# Nanobody substitutions against a bacterial four-helix bundle protein

Target, a bacterial four-helix bundle protein: MRKAPELEDRLVDFAVRILKVVEALPNTKAGNHIGSQLVRAGTSPAPNYGEAQSAESKKDFVHKMKIALKELRETYVWLRIIERKPLCPPDKTKDILRECDELIAIFVASIKTAEGR

Starting nanobody (VHH): QVQLQESGGGLVMTGGSLRLSCAVSGRTFGILIIAWFRQAPGKEREFVSGMDAGYSSTYSADSVKDRFTISRDKTKNTVYLQMNSLKPEDTAVYYCAAAGLGGYGSRVSYESYYYWGQGTQVTVSS

The two are predicted to dock like this:
């Protein structure tokens, strides 16, 4: 009740979907570079949110949430590059882009309300 | 920016019913938690009922859970509080409040909510 366990599970599912996108990238310089970045950036929001849920202060919570938000924003940019080049069929990126955008909005709203602004 | 607008308050006899509405603008339900609080004169704001607007989860204070029901209409971005079997003790200003879905603190604490409506008066007479 006091935390949002559904959001942590949602971030884990997002990380899994990012890994599936990485598996669909071509074995080229571009595909390998972006794949490496996506593995790191796309999978880190889940554990960062997990740590935020254990924060001992509001400021610590906001700090950890901002780390997760930064990674989500980076992930979004890499996904847009994959879409526009393209580096995989659009069916692989359309829904994950929409989900990433919604996750960004959730973190922005959550940080703002925690900061009281 | 999230803006909240309450409506549906008024004067009602003991045992009657009212439905309060909270219209949410600026953001979709999918990213917010939304709750009703009330404040009687001389008292602190107290939690009434809330929901994670992106999910079907709802929670209510024990004092009202058999009489009050929170619900939503996603097409209208509106949250409702159906209040049945009203008592004079339910007399208060009722506020709609919102915070981000991944927010800090207890969902039953008014300090966990940043966005607030202006309130709507509910008066229950004998």
């Amino acid at each position: 009740m006091r935390k949002a366990p559904e959001l942590e599970d949602r971030l884990v599912d997002f990380a899994v979907r990012i890994l599936k996108v990485v598996e669909a990238l071509p074995n080229t310089k571009a595909g390998n570079h972006i794949g490496s970045q996506l593995v790191r950036a796309g999978t880190s929001p889940a554990p960062n949110y997990g740590e935020a849920q254990s924060a001992e202060s509001k400021k610590d919570f906001v700090h950890k949430m901002k780390i997760a938000l930064k990674e989500l924003r980076e992930t979004y940019v890499w996904l847009r590059i994959i879409e526009r080049k393209p580096l995989c069929p659009p069916d692989k990126t359309k829904d994950i882009l929409r989900e990433c955008d919604e996750l960004i909005a959730i973190f922005v709203a959550s940080i703002k309300t925690a900061e009281g602004r | 920016q999230v803006q909240l607008q309450e409506s549906g308050g008024g004067l009602v006899m003991t045992g009657g019913s009212l439905r309060l509405s909270c219209a949410v603008s600026g953001r979709t339900f999918g990213i917010l938690i939304i709750a009703w609080f009330r404040q009687a004169p001389g008292k602190e704001r107290e939690f009434v009922s809330g929901m994670d607007a992106g999910y079907s989860s709802t929670y209510s204070a024990d004092s009202v859970k058999d009489r009050f029901t929170i619900s939503r209409d996603k097409t209208k971005n509106t949250v409702y509080l159906q209040m049945n079997s009203l008592k004079p003790e339910d007399t208060a200003v009722y506020y709609c409040a919102a915070a981000g879905l991944g927010g800090y603190g207890s969902r039953v604490s008014y300090e966990s909510y940043y966005y607030w409506g202006q309130g709507t008066q509910v008066t229950v007479s004998s």

The site took in the target's N-terminal residues and a helical face running from A105 to T113. At the start, binder CDR1 lay against A105 and I106, CDR2 faced M1 and E6, and CDR3 stretched from I106 and T113 across to F61.

All structures and effects on binding here are a prediction model's plausible estimates, and none was measured. Numbering is sequential along each chain, rather than by an antibody scheme. Each variant was made from, and compared with, the best design so far, the incumbent.

## CDR2 and the flanks of CDR3

D52S+Y55R+Y114D was far less likely to bind, by the model. In CDR2, D52 had sat near the like charge of target E6, and Y55 had packed on that glutamate. In CDR3, Y114 had covered target T113, G116 and R117. The variant had no reliable pose, so the cause stayed unclear, and the starting design was kept.

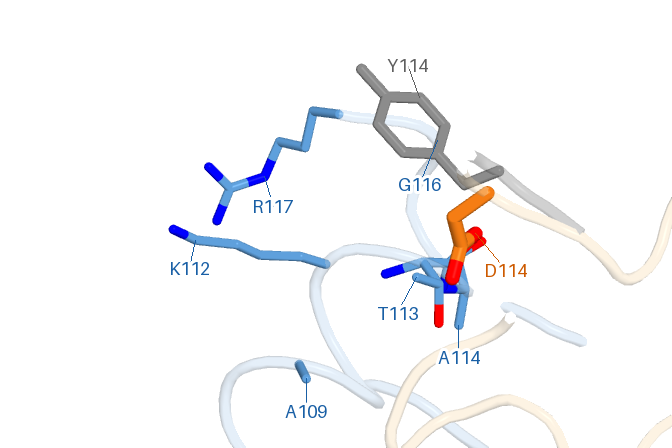
Y114D laid onto the earlier pose near target T113, G116 and R117, with the old side chain gray, the new one orange and target residues blue. Throughout, dashed lines are the polar contacts of just the one model drawn; the text follows the consensus of the predictions, so the two can differ.

Y55R+G100P+Y114D came out ahead in the prediction and became the incumbent. The pose shifted, and R55 formed a salt bridge with target D13. P100 traded glycine's backbone hydrogen bond to target T113 for packing on A109, S110 and T113, while D114 still touched T113. Binder G103 gained a backbone hydrogen bond to S110, and binder S57 met E6, although A99 left T113. Since Y55R and Y114D were also in the previous variant, proline may have helped by stiffening the loop, but it was never tested alone.

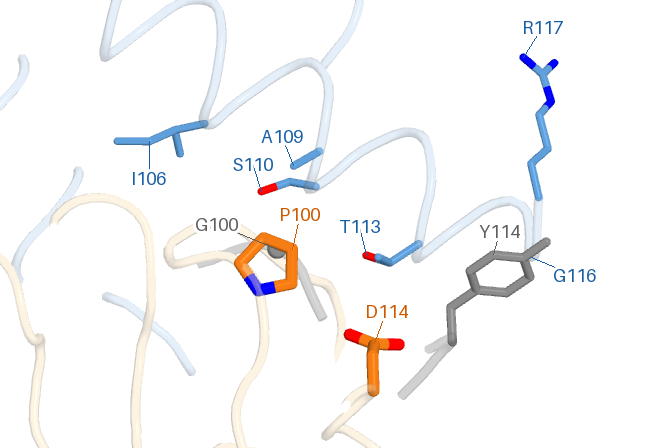
G100P and Y114D beside target A109, S110, T113 and R117.

## CDR3 against target L7 and I106

L101D was predicted to be severely damaging and was dropped. The leucine had packed between target L7 and I106, and with aspartate no dependable pose remained. Burying a carboxylate among hydrocarbon side chains was probably too costly.

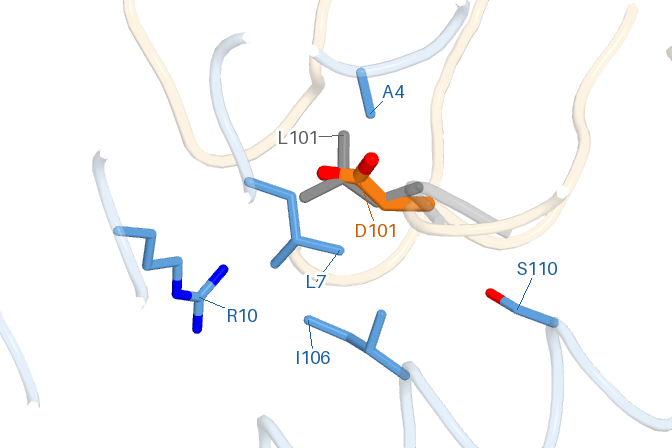
L101D laid onto the earlier pose, among target L7, R10 and I106.

For L101Y, too, the predicted effect was strongly negative, and leucine stayed. The model could not settle on a pose. Tyrosine is largely nonpolar but bulkier, so the space between target L7 and I106 seemed to select for shape as well as hydrophobicity.

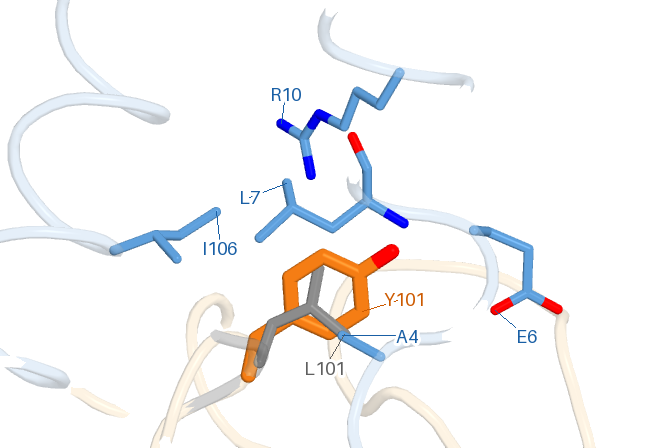
L101Y with target A4, L7, R10 and I106.

## CDR1 and the edges of the site

I31N+R55F+S106I was predicted to bind far more weakly and was discarded. I31 had packed on target E102 and I106, R55 had paired with D13, and binder S106 had only grazed M1. No convincing pose emerged. Both the polar amide at 31 and the loss of charge at 55 were plausible causes.

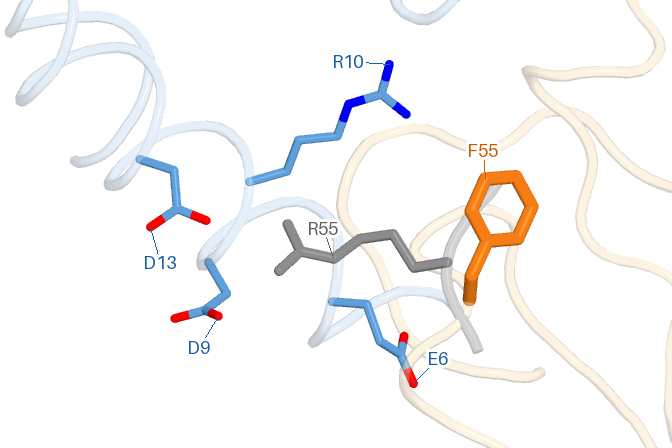
R55F laid onto the earlier pose, near target E6, R10 and D13.

L32Y was predicted to be advantageous and was carried forward. Neither leucine nor tyrosine at this CDR1 position touched the target consistently, so contacts did not explain the gain. The ring may have supported the binder's own loops.

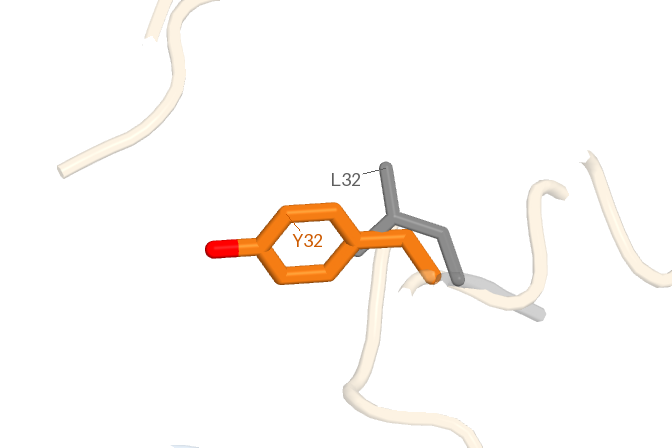
L32Y, with no target residue close enough to be drawn.

D114Y left the prediction about level, and aspartate was retained. In the incumbent, D114 packed on target T113 and formed a salt bridge with R117, whereas tyrosine kept only the T113 contact. Elsewhere, binder R27 paired with target D101 and the G30 backbone bonded to R10, while Y104 lost its hydrogen bond to the K58 backbone. These shifts may have cancelled, and the R117 bridge looked dispensable.

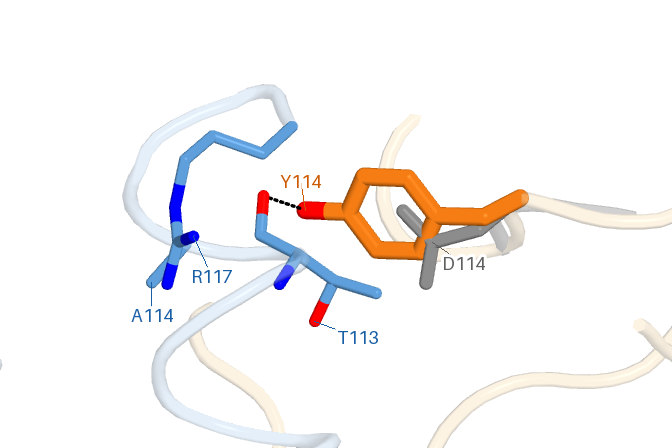
D114Y next to target T113, A114 and R117.

## Contacts across the three loops

I31K+R55H+Y59W+S112A fell far behind in the prediction and was set aside, with no trustworthy pose. Lysine put a charge where I31 had packed on target E102, A105 and I106. Histidine, shorter and mostly neutral, was a poor substitute for arginine's pairing with D13. Y59 had rested on target R2 and P5, and S112 had made a backbone hydrogen bond to R117. The effects could not be separated.

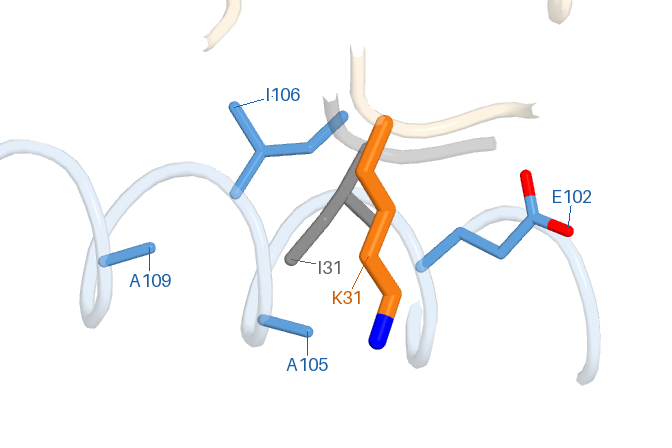
I31K facing target E102, A105 and I106.

I31D+D52A+Y104F+E111K was much less likely to bind, by the model, and was also dropped without a clear pose. D52 had packed on target P5, and E111 had brushed R117. Y104 had lain on target S57, K58 and F61 and bonded to the K58 backbone, a bond for which phenylalanine lacks the hydroxyl. Aspartate at 31 could also have been repelled by target E102.

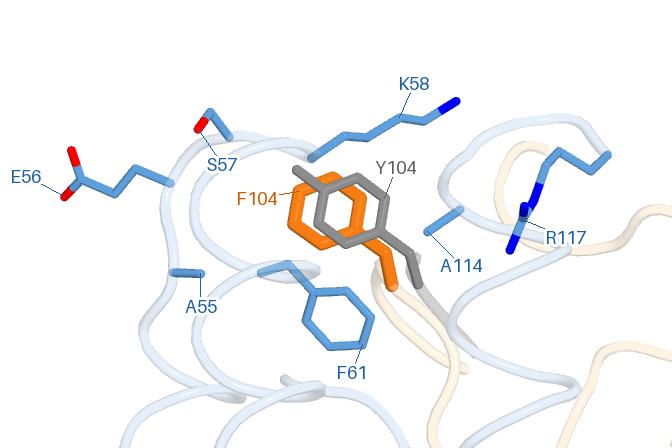
Y104F near target S57, K58, F61 and R117.

The predicted effect of P100H was sharply negative, so proline remained. It had fitted closely against target A109, S110 and T113, and histidine gave no credible pose. The larger polar ring probably crowded this helix face while releasing the loop's backbone constraint.

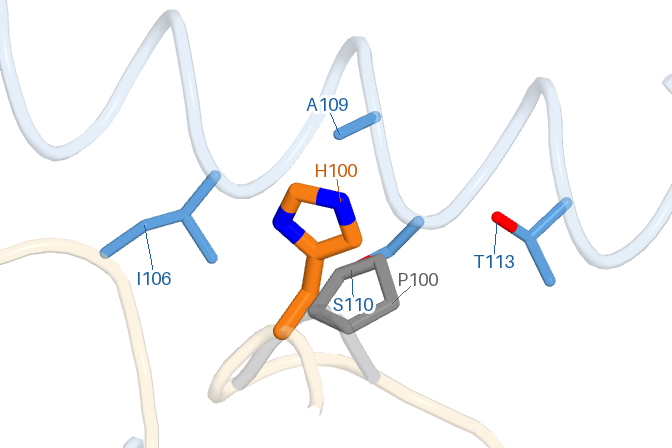
P100H against target A109, S110 and T113.

I31M+Y59L+R107L+S112W was predicted to be heavily damaging and was not kept. It altered the residues that met target A105 and I106 (I31), R2 and P5 (Y59), A4 (R107) and R117 (S112). Methionine preserved a nonpolar side chain at 31, but the pose was too uncertain to show which substitution hurt.

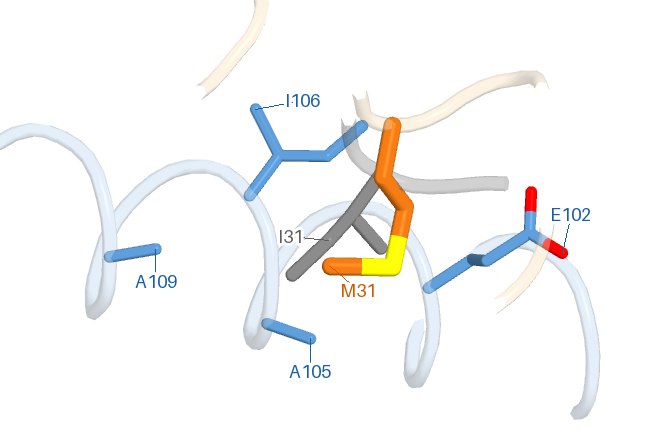
I31M beside target E102, A105 and I106.

I31V+D52S+S56G+A99R was predicted to bind more tightly and became the incumbent. V31 kept the packing on target A105 and I106 but no longer reached E102. S52 exchanged aspartate's contact with P5 for a hydrogen bond to E6, a sensible role for a neutral hydroxyl beside an acid. Positions 56 and 99 had no steady target contact before or after. Binder R55 also moved away from the like charge of target R10, and V108 left M1. No single substitution could be credited.

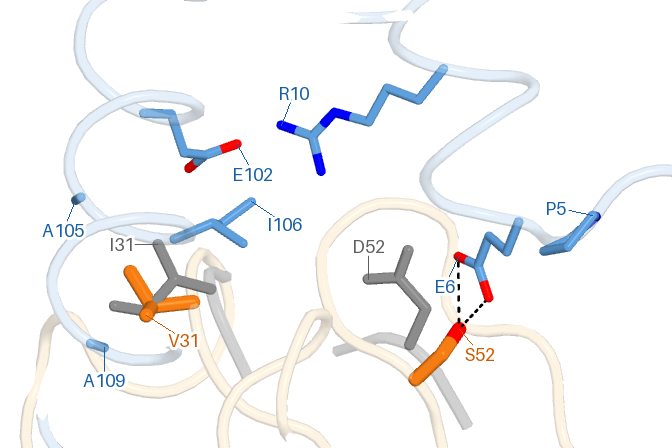
I31V and D52S with target E6, A105 and I106.

## CDR3 at target F61 and the N-terminus

S57R+L101T+Y104A came out far behind in the prediction and was discarded. Binder R57 made a salt bridge with target E6, which serine had scarcely reached, and T101 still touched L7 and I106. A104, however, only grazed F61, losing tyrosine's packing on target S57 and K58 and its hydrogen bond. The new ion pair apparently could not make up for smaller side chains at 101 and 104.

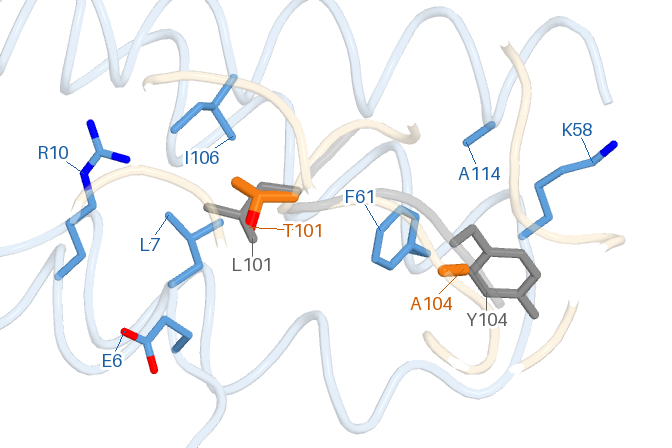
L101T and Y104A among target L7, I106, K58 and F61.

G30D+Y59L+Y104T+D114Y was predicted to bind much more weakly, leaving the incumbent in place. T104 packed on target Q53 and F61 but gave up S57 and K58. D30 lost glycine's faint contacts with target R10, E102 and I106, L59 lost a faint one with E6, and Y114 stayed on T113. Binder S57 gained a hydrogen bond to E6, while R55 approached R10 again. Removing the ring at 104 was a likely contributor, though not isolated.

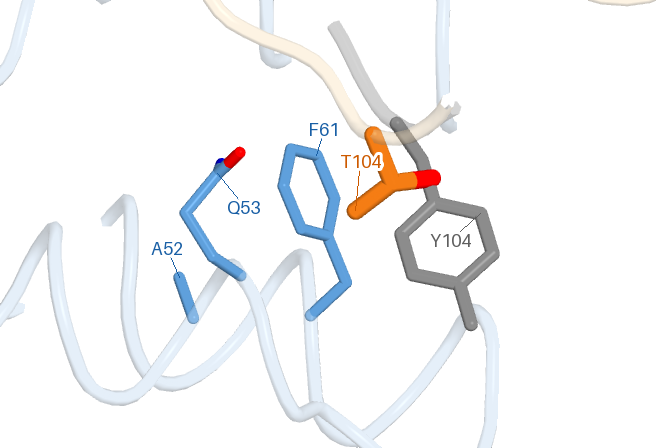
Y104T near target A52, Q53 and F61, with the old binder laid onto the new pose.

G30S+S106P+R107P+V108T was more likely to bind, by the model, and all four substitutions were carried forward. Binder P106 packed on target R2, where serine had made no steady contact. P107 lay on M1 and K3, replacing arginine's slight touch on E6. T108 newly brushed M1, and S30 remained marginal at target E102 and I106. The paired prolines may have shaped CDR3 into a firm surface for the target's N-terminus.

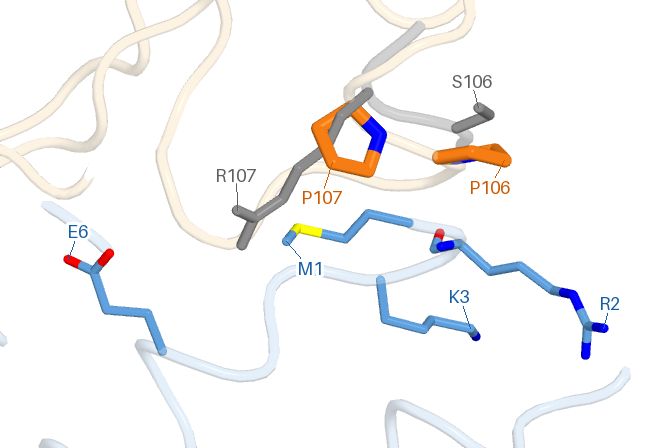
R107P and S106P beside target M1, R2 and K3.

Y59S+G102D+P106K+D114E had a strongly negative predicted effect and was dropped, lacking a reliable pose. Y59 had packed on target M1, P106 on R2 and D114 on T113. G102 had lain close enough for its backbone to bond to target S110, so an added carboxylate may have had no room. Lysine at 106 could also have been repelled by R2.

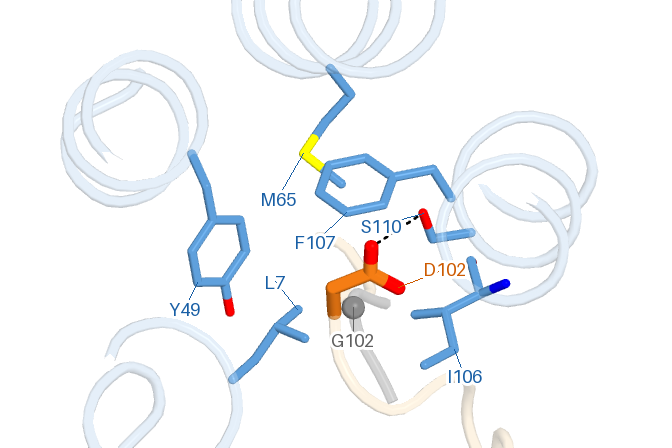
G102D among target L7, Y49, M65 and S110.

S30K+S57R+Y104D came out behind in the prediction and was not kept. Binder K30 and R57 turned glancing contacts into packing on target E102 and E6, respectively, but neither formed a salt bridge. D104 kept F61 and lost K58, and G103 lost its backbone bond to S110. Again, a shorter side chain at 104 may have weakened the hold of CDR3.

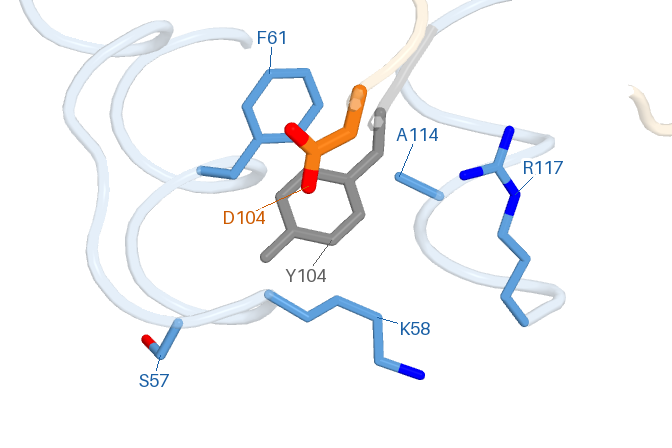
Y104D near target S57, K58 and F61.

R55Q+P107F+T108L+D114E was predicted to be very damaging and was discarded. Q55 packed on target E6 and R10, shedding the repulsion from R10 but also the D13 salt bridge. F107 left M1 for K3 and A4 and made a backbone hydrogen bond with R2, which L108 now brushed instead of M1. E114 bonded to target T113, and S30 to E102. These gains were perhaps outweighed by losing the D13 bridge and the bond from G103 to S110.

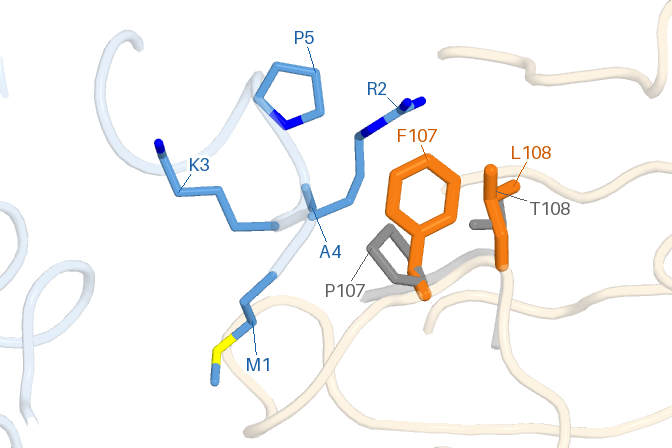
P107F and T108L along target M1, R2, K3 and A4.

## What this target wants

The best design came from G30S+S106P+R107P+V108T and also carried I31V, L32Y, D52S, Y55R, S56G, A99R, G100P and Y114D. It had a confidently modelled interface and came out far ahead of the start in the prediction.

Final nanobody: QVQLQESGGGLVMTGGSLRLSCAVSGRTFSVYIIAWFRQAPGKEREFVSGMSAGRGSTYSADSVKDRFTISRDKTKNTVYLQMNSLKPEDTAVYYCAARPLGGYGPPTSYESYDYWGQGTQVTVSS

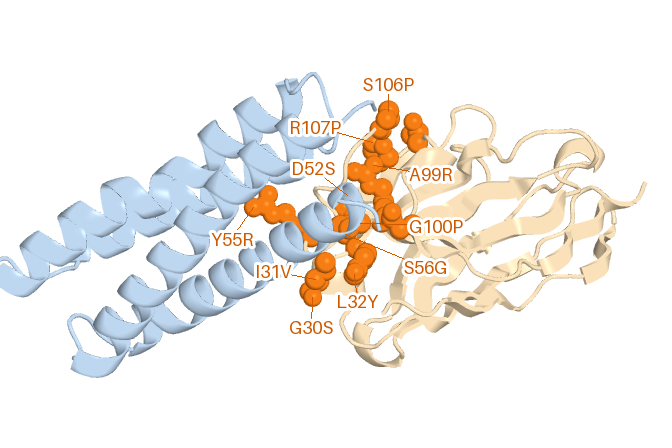
The final complex, with the target pale blue, the binder pale orange and side chains that differ from the start as orange spheres.

The predictions favored a compact, nonpolar CDR3 core: P100 on target A109, S110 and T113, and L101 between L7 and I106. Single substitutions there argued against histidine at 100 and against aspartate or tyrosine at 101. Beside them, G102 and G103 offered backbone hydrogen bonds to S110. Away from the target, tyrosine was preferred to leucine at 32.

On the weaker evidence of combined substitutions, the model favored tyrosine at 104 against target K58 and F61, and a branched aliphatic side chain at 31 against A105 and I106. It also favored serine at 52 for E6 and arginine at 55 for D13, despite nearby R10. Y59, P106 and P107 covered the target's N-terminus, while position 114 tolerated aspartate or tyrosine. The predictions discouraged polar or charged side chains at 31, an acid at 102 and smaller side chains at 104, and new contacts at the edges did not rescue variants that weakened the core.